The surface covered by the binder was a patch of strand edge, loops and neighbouring helices on a formyltransferase family protein from Gammaproteobacteria. An 86-residue minibinder paired its first strand with that edge and laid its second helix alongside. All structures and effects described here were computed from models of the interface, not measured.

Target sequence: STELTAPGYRSQVAIMVSKADHCLNDLLYRQRIGQLPMDVVAVISNHPDLEPLARWHGIPYHPFPLDPNDKPAQEARVWQVLEESGAELVILARYMQVLSPELCRRLDGWAINIHHSLLPGFKGAKPYH

Starting binder: QIGVTIPPEVRSSEDLADFPWDSPYGRRLRRALRLSFRIFSLFNDDDDDEDEEDEILERFLSSGSPFDPVYDPEPGIFSLEFSSPQ

A model of the two together, with the target as the first chain:
């Protein structure tokens, strides 16, 4: 059988955030109290702001401030953390940067994007032109 | 909305019906979808039943049911989002 249906399976997850703390805080709390079948193995951010929150939960924090002139180098460092941490899934929790097409392609099938308009029946999923 | 990223060339339910769900990529995608359903439920103050989530996902995978491919211009991705029956 697959691990998808196994009771107690916990995905190894990295979380990518920017400065907004609400989504990260909720995910880390829910993981800690056992409401999410995941283990957070790394937090990655383009800002240093949320290190205390990750540290409180005992989770490694990886700040990669942007160099607007070398986005591929920043994304290569993100990818390196994903490999070194053993993450098998990535949560984009209000990560406020447009990912390069290359990183998007590498994350296909294992990145979960949390949109800030997360409400049931939300009609603001805009038609795409 | 919450969703899992997909390649641009896999945009319809017919493509996903032929998708090799038992491959390593397919198994990871199924895990990502299950986790996304759980997060969606919790963020909407719904204390969902794990059996209900498994039933929803199993129907989705077994029927080859359509999803709504959704483009989010920030961060610039396509996602598979669970289609509500209503």
């Amino acid at each position: 059988s697959t691990e998808l249906t196994a009771p107690g399976y916990r995905s190894q997850v990295a979380i990518m955030v920017s400065k907004a703390d609400h989504c990260l805080n909720d995910l880390l709390y829910r993981q800690r109290i056992g409401q999410l079948p995941m283990d957070v193995v790394a937090v990655i951010s383009n800002h240093p702001d949320l290190e205390p929150l990750a540290r409180w939960h005992g989770i490694p924090y990886h700040p990669f401030p942007l160099d607007p002139n070398d986005k591929p180098a920043q994304e290569a460092r993100v990818w390196q953390v994903l490999e070194e941490s053993g993450a098998e899934l990535v949560i984009l929790a209000r990560y406020m940067q447009v990912l390069s097409p290359e990183l998007c392609r590498r994350l296909d099938g294992w990145a979960i994007n949390i949109h800030h308009s997360l409400l049931p029946g939300f009609k603001g999923a805009k038609p795409y032109h | 909305q919450i969703g899992v990223t997909i390649p641009p060339e896999v945009r319809s339910s017919e493509d996903l019906a032929d998708f090799p769900w038992d491959s390593p990529y397919g198994r990871r995608l199924r895990r990502a979808l299950r986790l996304s359903f759980r997060i969606f439920s919790l963020f909407n103050d719904d204390d969902d039943d794990e059996d209900e989530e498994d039933e929803i996902l199993e129907r989705f995978l077994s029927s080859g049911s359509p999803f709504d491919p959704v483009y989010d211009p920030e961060p610039g991705i396509f996602s598979l989002e669970f289609s509500s029956p209503q």

Every mutation was made in the binder, on the current lead, which was initially the starting design.

## Mutant 1

In Gln1→Leu + Ile6→Arg + Arg28→Trp, Gln1 had paired backbones with target His115, Ile6 had grazed target Asp108 and Gly109, and Arg28 had rested on target Leu89 and Trp110. The resulting binder was predicted to grip far less firmly. No reliable binding arrangement emerged, leaving the cause unclear.

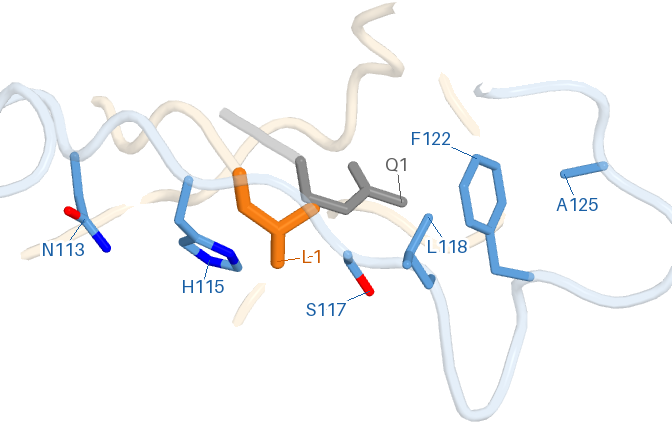
Gln1→Leu near target Asn113, His115 and Leu118, with the old side chain gray, the new one orange and target residues blue. Each close-up shows one of several predicted models, with close polar atoms joined by dashes; the description keeps to bonds found in a majority of the models.

## Mutant 2

Leu29→Pro + Arg38→Tyr + Pro73→Lys replaced a contact with target Gly109, a hydrogen bond to target Gln35's backbone and a glancing touch on target Val98, respectively. The modelled interface bound far worse and could not be placed with confidence. Proline may have disrupted the second helix, though it was not tested alone.

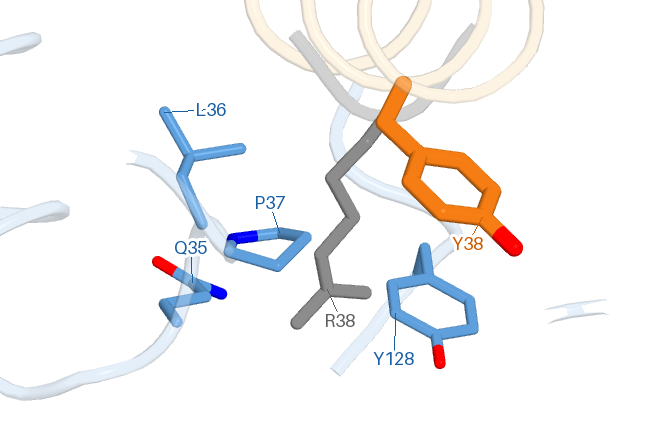
Arg38→Tyr beside target Gln35, Leu36 and Pro37.

## Mutant 3

The binder was altered by Thr5→Phe + Pro75→Arg. Thr5 had hydrogen-bonded to the backbone of target Leu107, Gly109 and Ala111; Pro75 had lain against target Leu99 and Asn113. The predicted grip tightened, and this became the current lead.

Phe5 kept the backbone pairing and nestled among target Leu92, Cys104, Leu107, Asp108 and Ala111, while Arg75 met target Cys104. Burying a ring in this largely nonpolar pocket plausibly helped, but the two mutations were not separated.

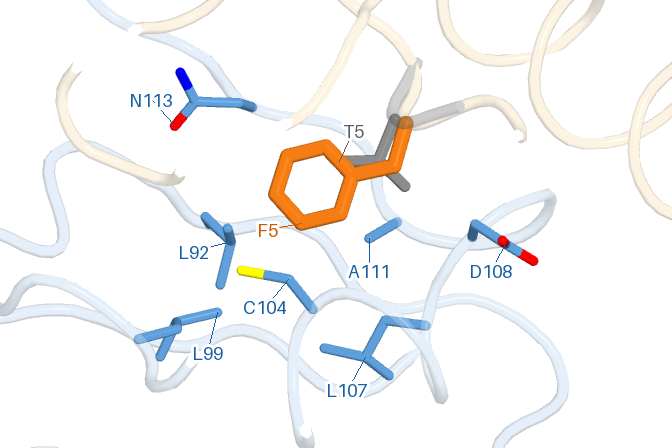
Thr5→Phe among target Leu92, Cys104, Leu107 and Ala111.

## Mutant 4

Arg30→Ser shortened a helix residue with no persistent target contact in the current lead. Predicted binding stayed about level, and the mutation was not kept. Ser30 touched target Leu4, apparently to little effect.

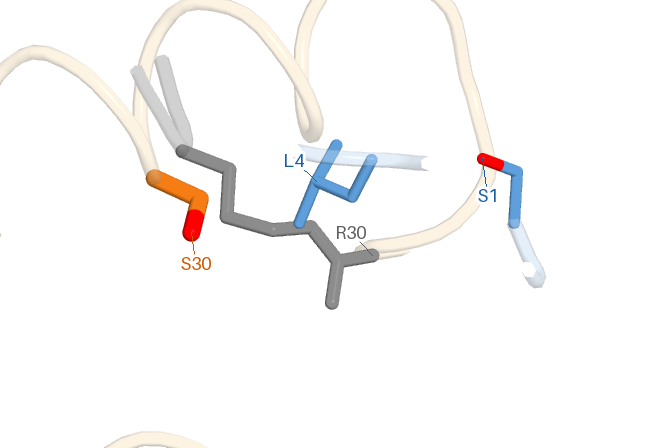
Arg30→Ser near target Ser1 and Leu4.

## Mutant 5

Arg31→Gln + Ala32→Val + Glu50→Tyr replaced a salt bridge to target Glu88, a contact with target Ile112 and a faint touch on target Pro7, respectively. This binder was expected to hold less firmly than the current lead.

Gln31 hydrogen-bonded to target Ser11 and Glu88, Val32 reached target Leu89 and Trp110, and Tyr50 found no steady partner. The new contacts may not have repaid the lost charge pair, or valine may have crowded the helix.

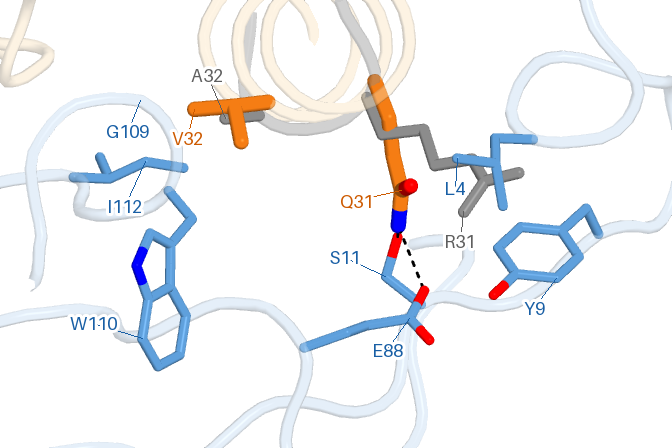
Arg31→Gln + Ala32→Val near target Tyr9, Glu88, Trp110 and Ile112.

## Mutant 6

In Ala32→Glu + Glu74→Leu, Ala32 had sat against target Ile112 and Glu74 had brushed target Val98. The computed interface bound much worse, with no dependable docking. Forcing a charge against a hydrophobic surface was one possible cause.

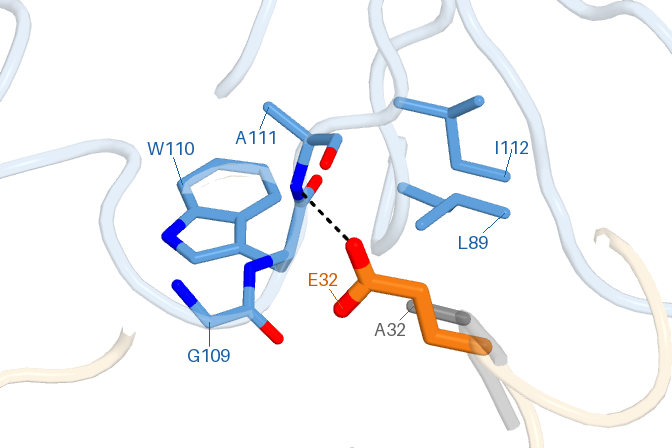
Ala32→Glu near target Leu89, Trp110 and Ile112.

## Mutant 7

Ser36→Ala removed a hydroxyl from a helix residue that scarcely reached target Ile112. The modelled grip tightened, and the mutant became the current lead. Ala36 now rested on that isoleucine. A methyl group probably suited the nonpolar neighbour better, and alanine also favors helices.

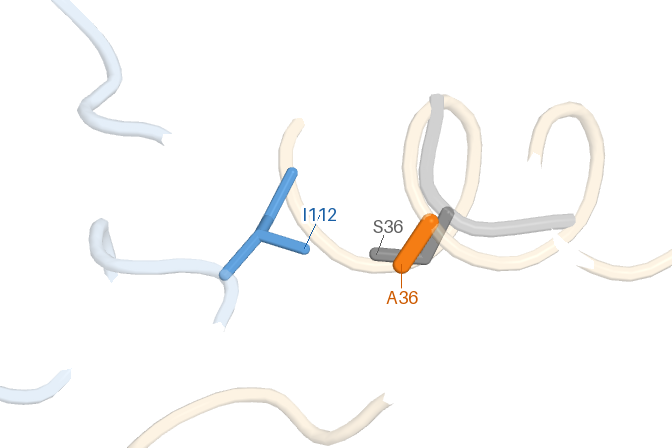
Ser36→Ala facing target Ile112.

## Mutant 8

Ala36→Val enlarged the side chain resting on target Ile112. Predicted binding went down, so alanine stayed. Val36 still touched the isoleucine, but binder Leu35 lost target Leu89 as nearby contacts shifted. The site seemed to need something small as well as nonpolar.

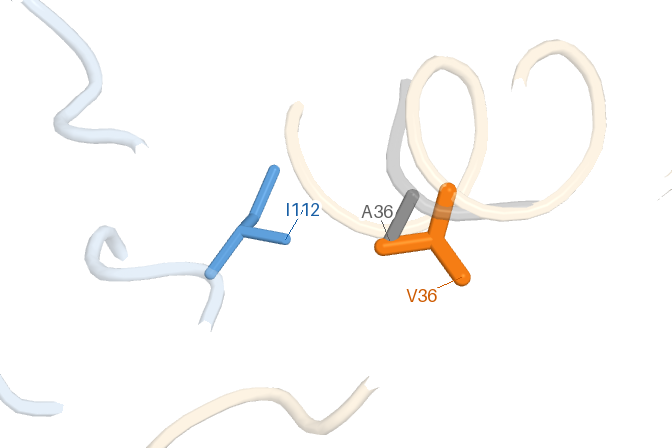
Ala36→Val facing target Ile112.

## Mutant 9

Ile2→Val trimmed a strand residue lying against target Ile114. The binder was predicted to grip about as firmly, and the current lead stood. Val2 preserved the contact, suggesting that the extra carbon was dispensable.

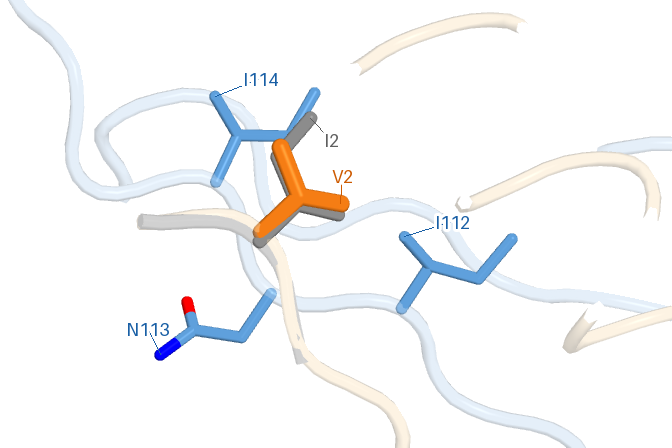
Ile2→Val beside target Ile112, Asn113 and Ile114.

## Mutant 10

Asp22→Leu + Glu58→Asn changed one residue without a steady target contact and another that skimmed target Ser1. The modelled interface bound much as before, and neither mutation was retained. Neither new side chain engaged the target, which probably explained the indifference.

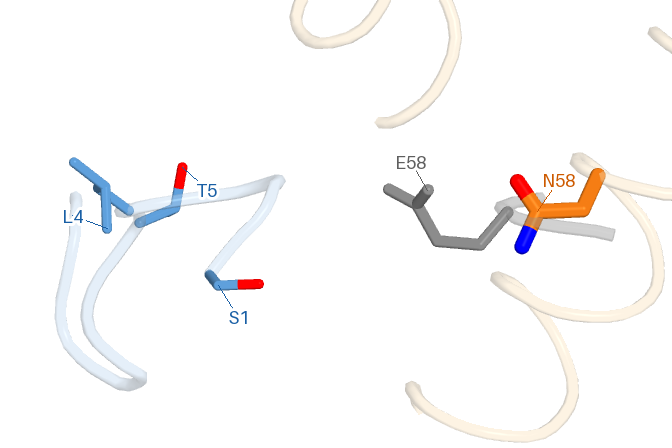
Glu58→Asn near target Ser1, Leu4 and Thr5.

## Mutant 11

Arg27→Val + Ala32→Arg + Arg38→Phe altered three helix positions. Arg27 had leaned on target Leu4, Ala32 had lain just within reach of target Leu89 and Ile112, and Arg38 had brushed target Leu36 and Pro37. The predicted grip loosened greatly, and no credible complex formed. Crowding at position 32 was again a suspect, though unproven.

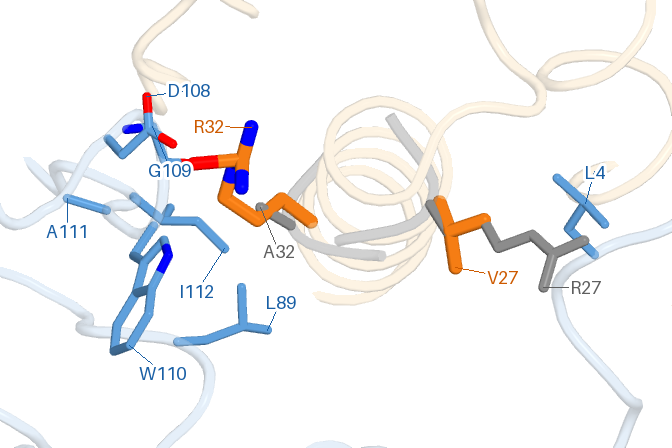
Ala32→Arg + Arg27→Val near target Leu4, Leu89, Trp110 and Ile112.

## Mutant 12

Arg75→His exchanged a loop residue touching target Cys104. Computed binding hardly moved, and arginine was retained. His75 kept that contact and added target Val98 and Leu99, while binder Phe5 lost target Leu107. The position apparently had no specific need for arginine.

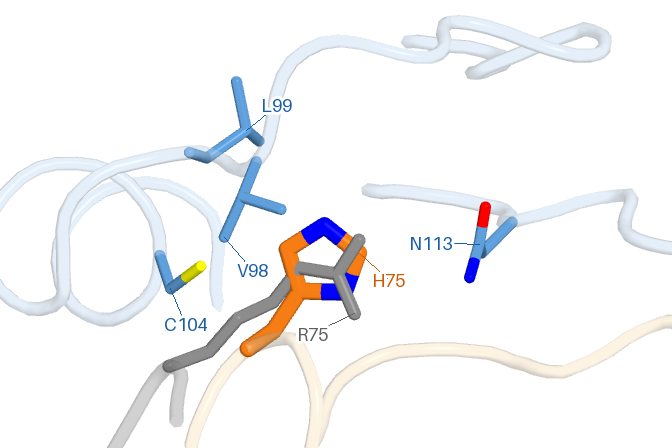
Arg75→His near target Val98, Leu99 and Cys104.

## Mutant 13

In Arg28→Tyr + Arg34→Leu + Ile77→Phe, Arg28 had hydrogen-bonded to target Glu88's backbone and lain on target Trp110. Arg34 had grazed target Tyr9 and Pro37, and Ile77 had touched target Cys104. The binder was predicted to hold far less firmly.

Tyr28 made only glancing contacts, Leu34 had no steady ones, and Phe77 added target Asp108. Losing Arg28's interactions was a plausible contributor.

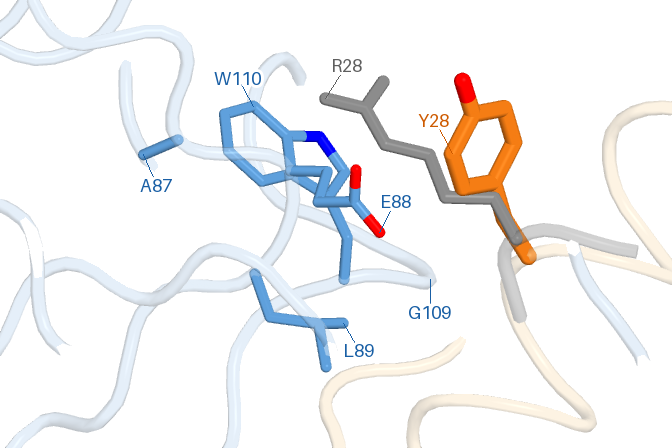
Arg28→Tyr near target Glu88, Leu89 and Trp110.

## Mutant 14

Tyr25→Phe + Arg30→Gly + Phe43→Met replaced hydrogen bonds to target Asp108 and Gly109, a contact with target Leu4, and packing against target Leu118 and Pro120, respectively. The modelled interface bound worse.

Phe25 stayed in contact but lacked the hydrogen-bonding hydroxyl, while Gly30 and Met43 hardly reached the target. Either those losses or glycine's destabilizing effect on helices could have been responsible.

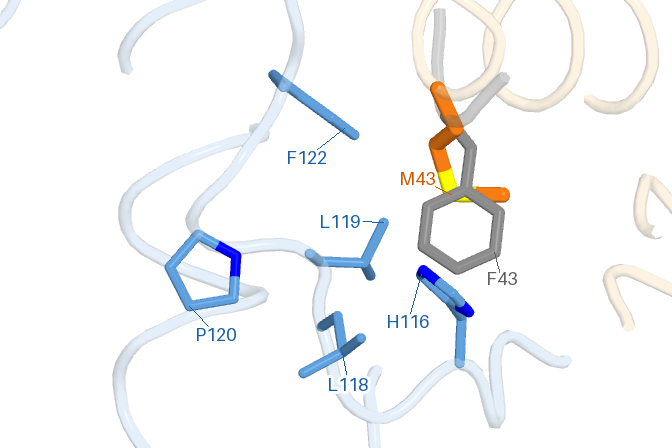
Phe43→Met near target Leu118, Pro120 and Phe122.

## Mutant 15

The binder was altered by Arg28→Lys, at the residue spanning target Glu88 and Trp110. Its predicted grip loosened. Lys28 still met the tryptophan but lost the glutamate, including the backbone hydrogen bond. Since the charge was unchanged, arginine's reach and flat hydrogen-bonding head probably mattered.

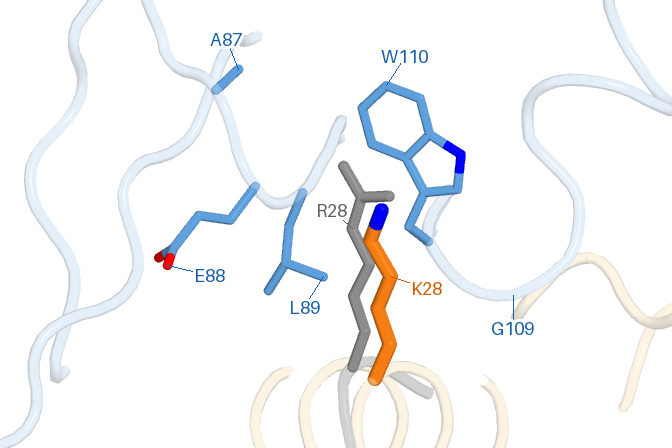
Arg28→Lys near target Glu88 and Trp110.

## Mutant 16

Phe5→Arg + Glu81→Gln replaced the ring seated by target Leu92, Cys104 and Leu107, and a residue that brushed target His115. Predicted binding fell sharply. Arg5 only skimmed the pocket and lost the backbone pairing, while Gln81 had no lasting contact. A charged side chain was probably ill suited to that nonpolar hollow.

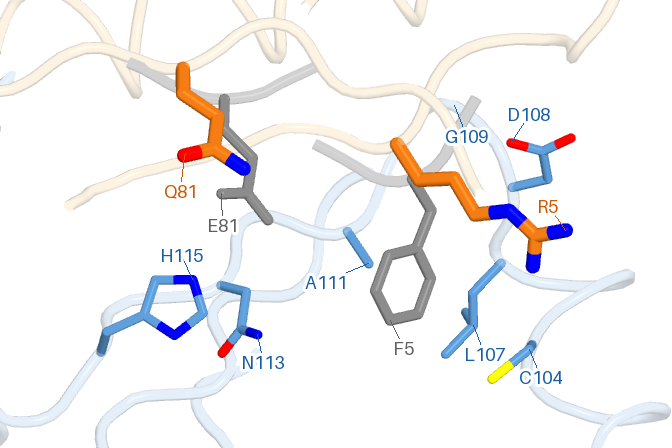
Phe5→Arg + Glu81→Gln near target Cys104, Leu107, Ala111 and His115.

## Mutant 17

Asp45→Asn neutralized a loop residue with no steady partner on the target. The binder was expected to grip about as firmly, and the current lead was kept. Asn45 likewise stayed clear, so the charge seemed unimportant.

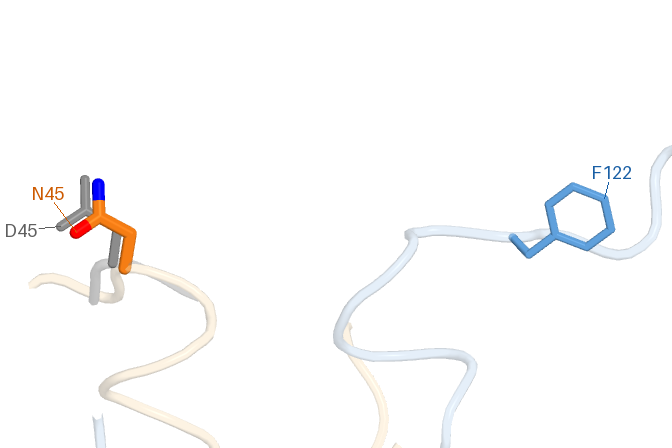
Asp45→Asn near target Phe122.

## Mutant 18

In Ile2→Val + Gly3→Ser + Asp68→Glu, Ile2 had lain against target Ile114, Gly3 had paired backbones with target Asn113, and Asp68 had lacked a stable contact. The modelled interface bound better, and all three mutations were carried forward.

Ser3 kept the pairing, Val2 only grazed the target, and Glu68 remained unengaged, so the contacts did not explain the gain. Ile2→Val alone had been neutral. Serine may have steadied the strand better than flexible glycine, but it was not tested separately.

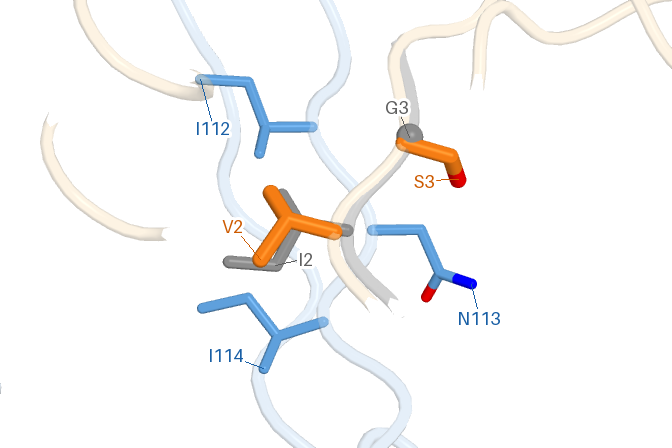
Gly3→Ser + Ile2→Val along target Ile112, Asn113 and Ile114.

## What the target asked of a binder

The best design carried Ile2→Val + Gly3→Ser + Thr5→Phe + Ser36→Ala + Asp68→Glu + Pro75→Arg. Its interface was modelled with confidence and predicted to bind far better than the starting one.

Final binder: QVSVFIPPEVRSSEDLADFPWDSPYGRRLRRALRLAFRIFSLFNDDDDDEDEEDEILERFLSSGSPFEPVYDPERGIFSLEFSSPQ

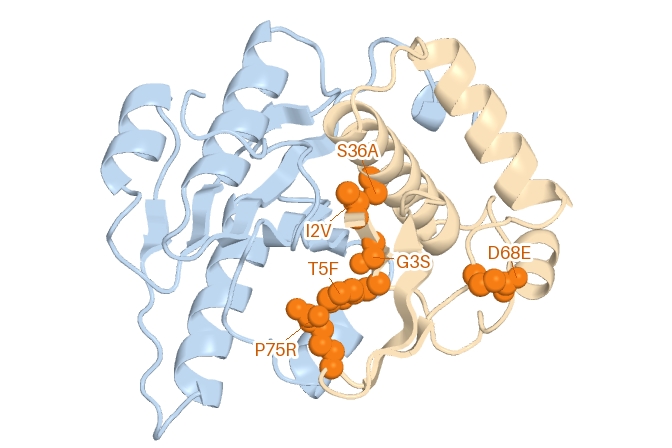
The whole final complex, with the target pale blue, the binder pale orange and side chains that differ from the start as orange spheres.

The predictions favored a binder strand whose positions 1, 3 and 5 paired backbones with target His115, Asn113, Ala111 and Gly109, with an aromatic ring at position 5 in the pocket by target Leu92, Cys104 and Leu107.

On the binder's helix, single mutations supported arginine over lysine at 28, against target Glu88 and Trp110, and alanine over serine or valine at 36, against target Ile112. Combined mutations suggested, less certainly, keeping Tyr25's hydroxyl, Arg31's salt bridge, a small residue at 32 and Phe43's ring. Binder Leu35, Ile39 and Leu42 supplied further hydrophobic packing but were never varied.

Binder positions 2, 22, 30, 45, 58 and 75 each tolerated a substitution. The models argued against extra bulk at 36 and, from combined mutations only, against charge at 5 or 32 and proline within the contacting helix.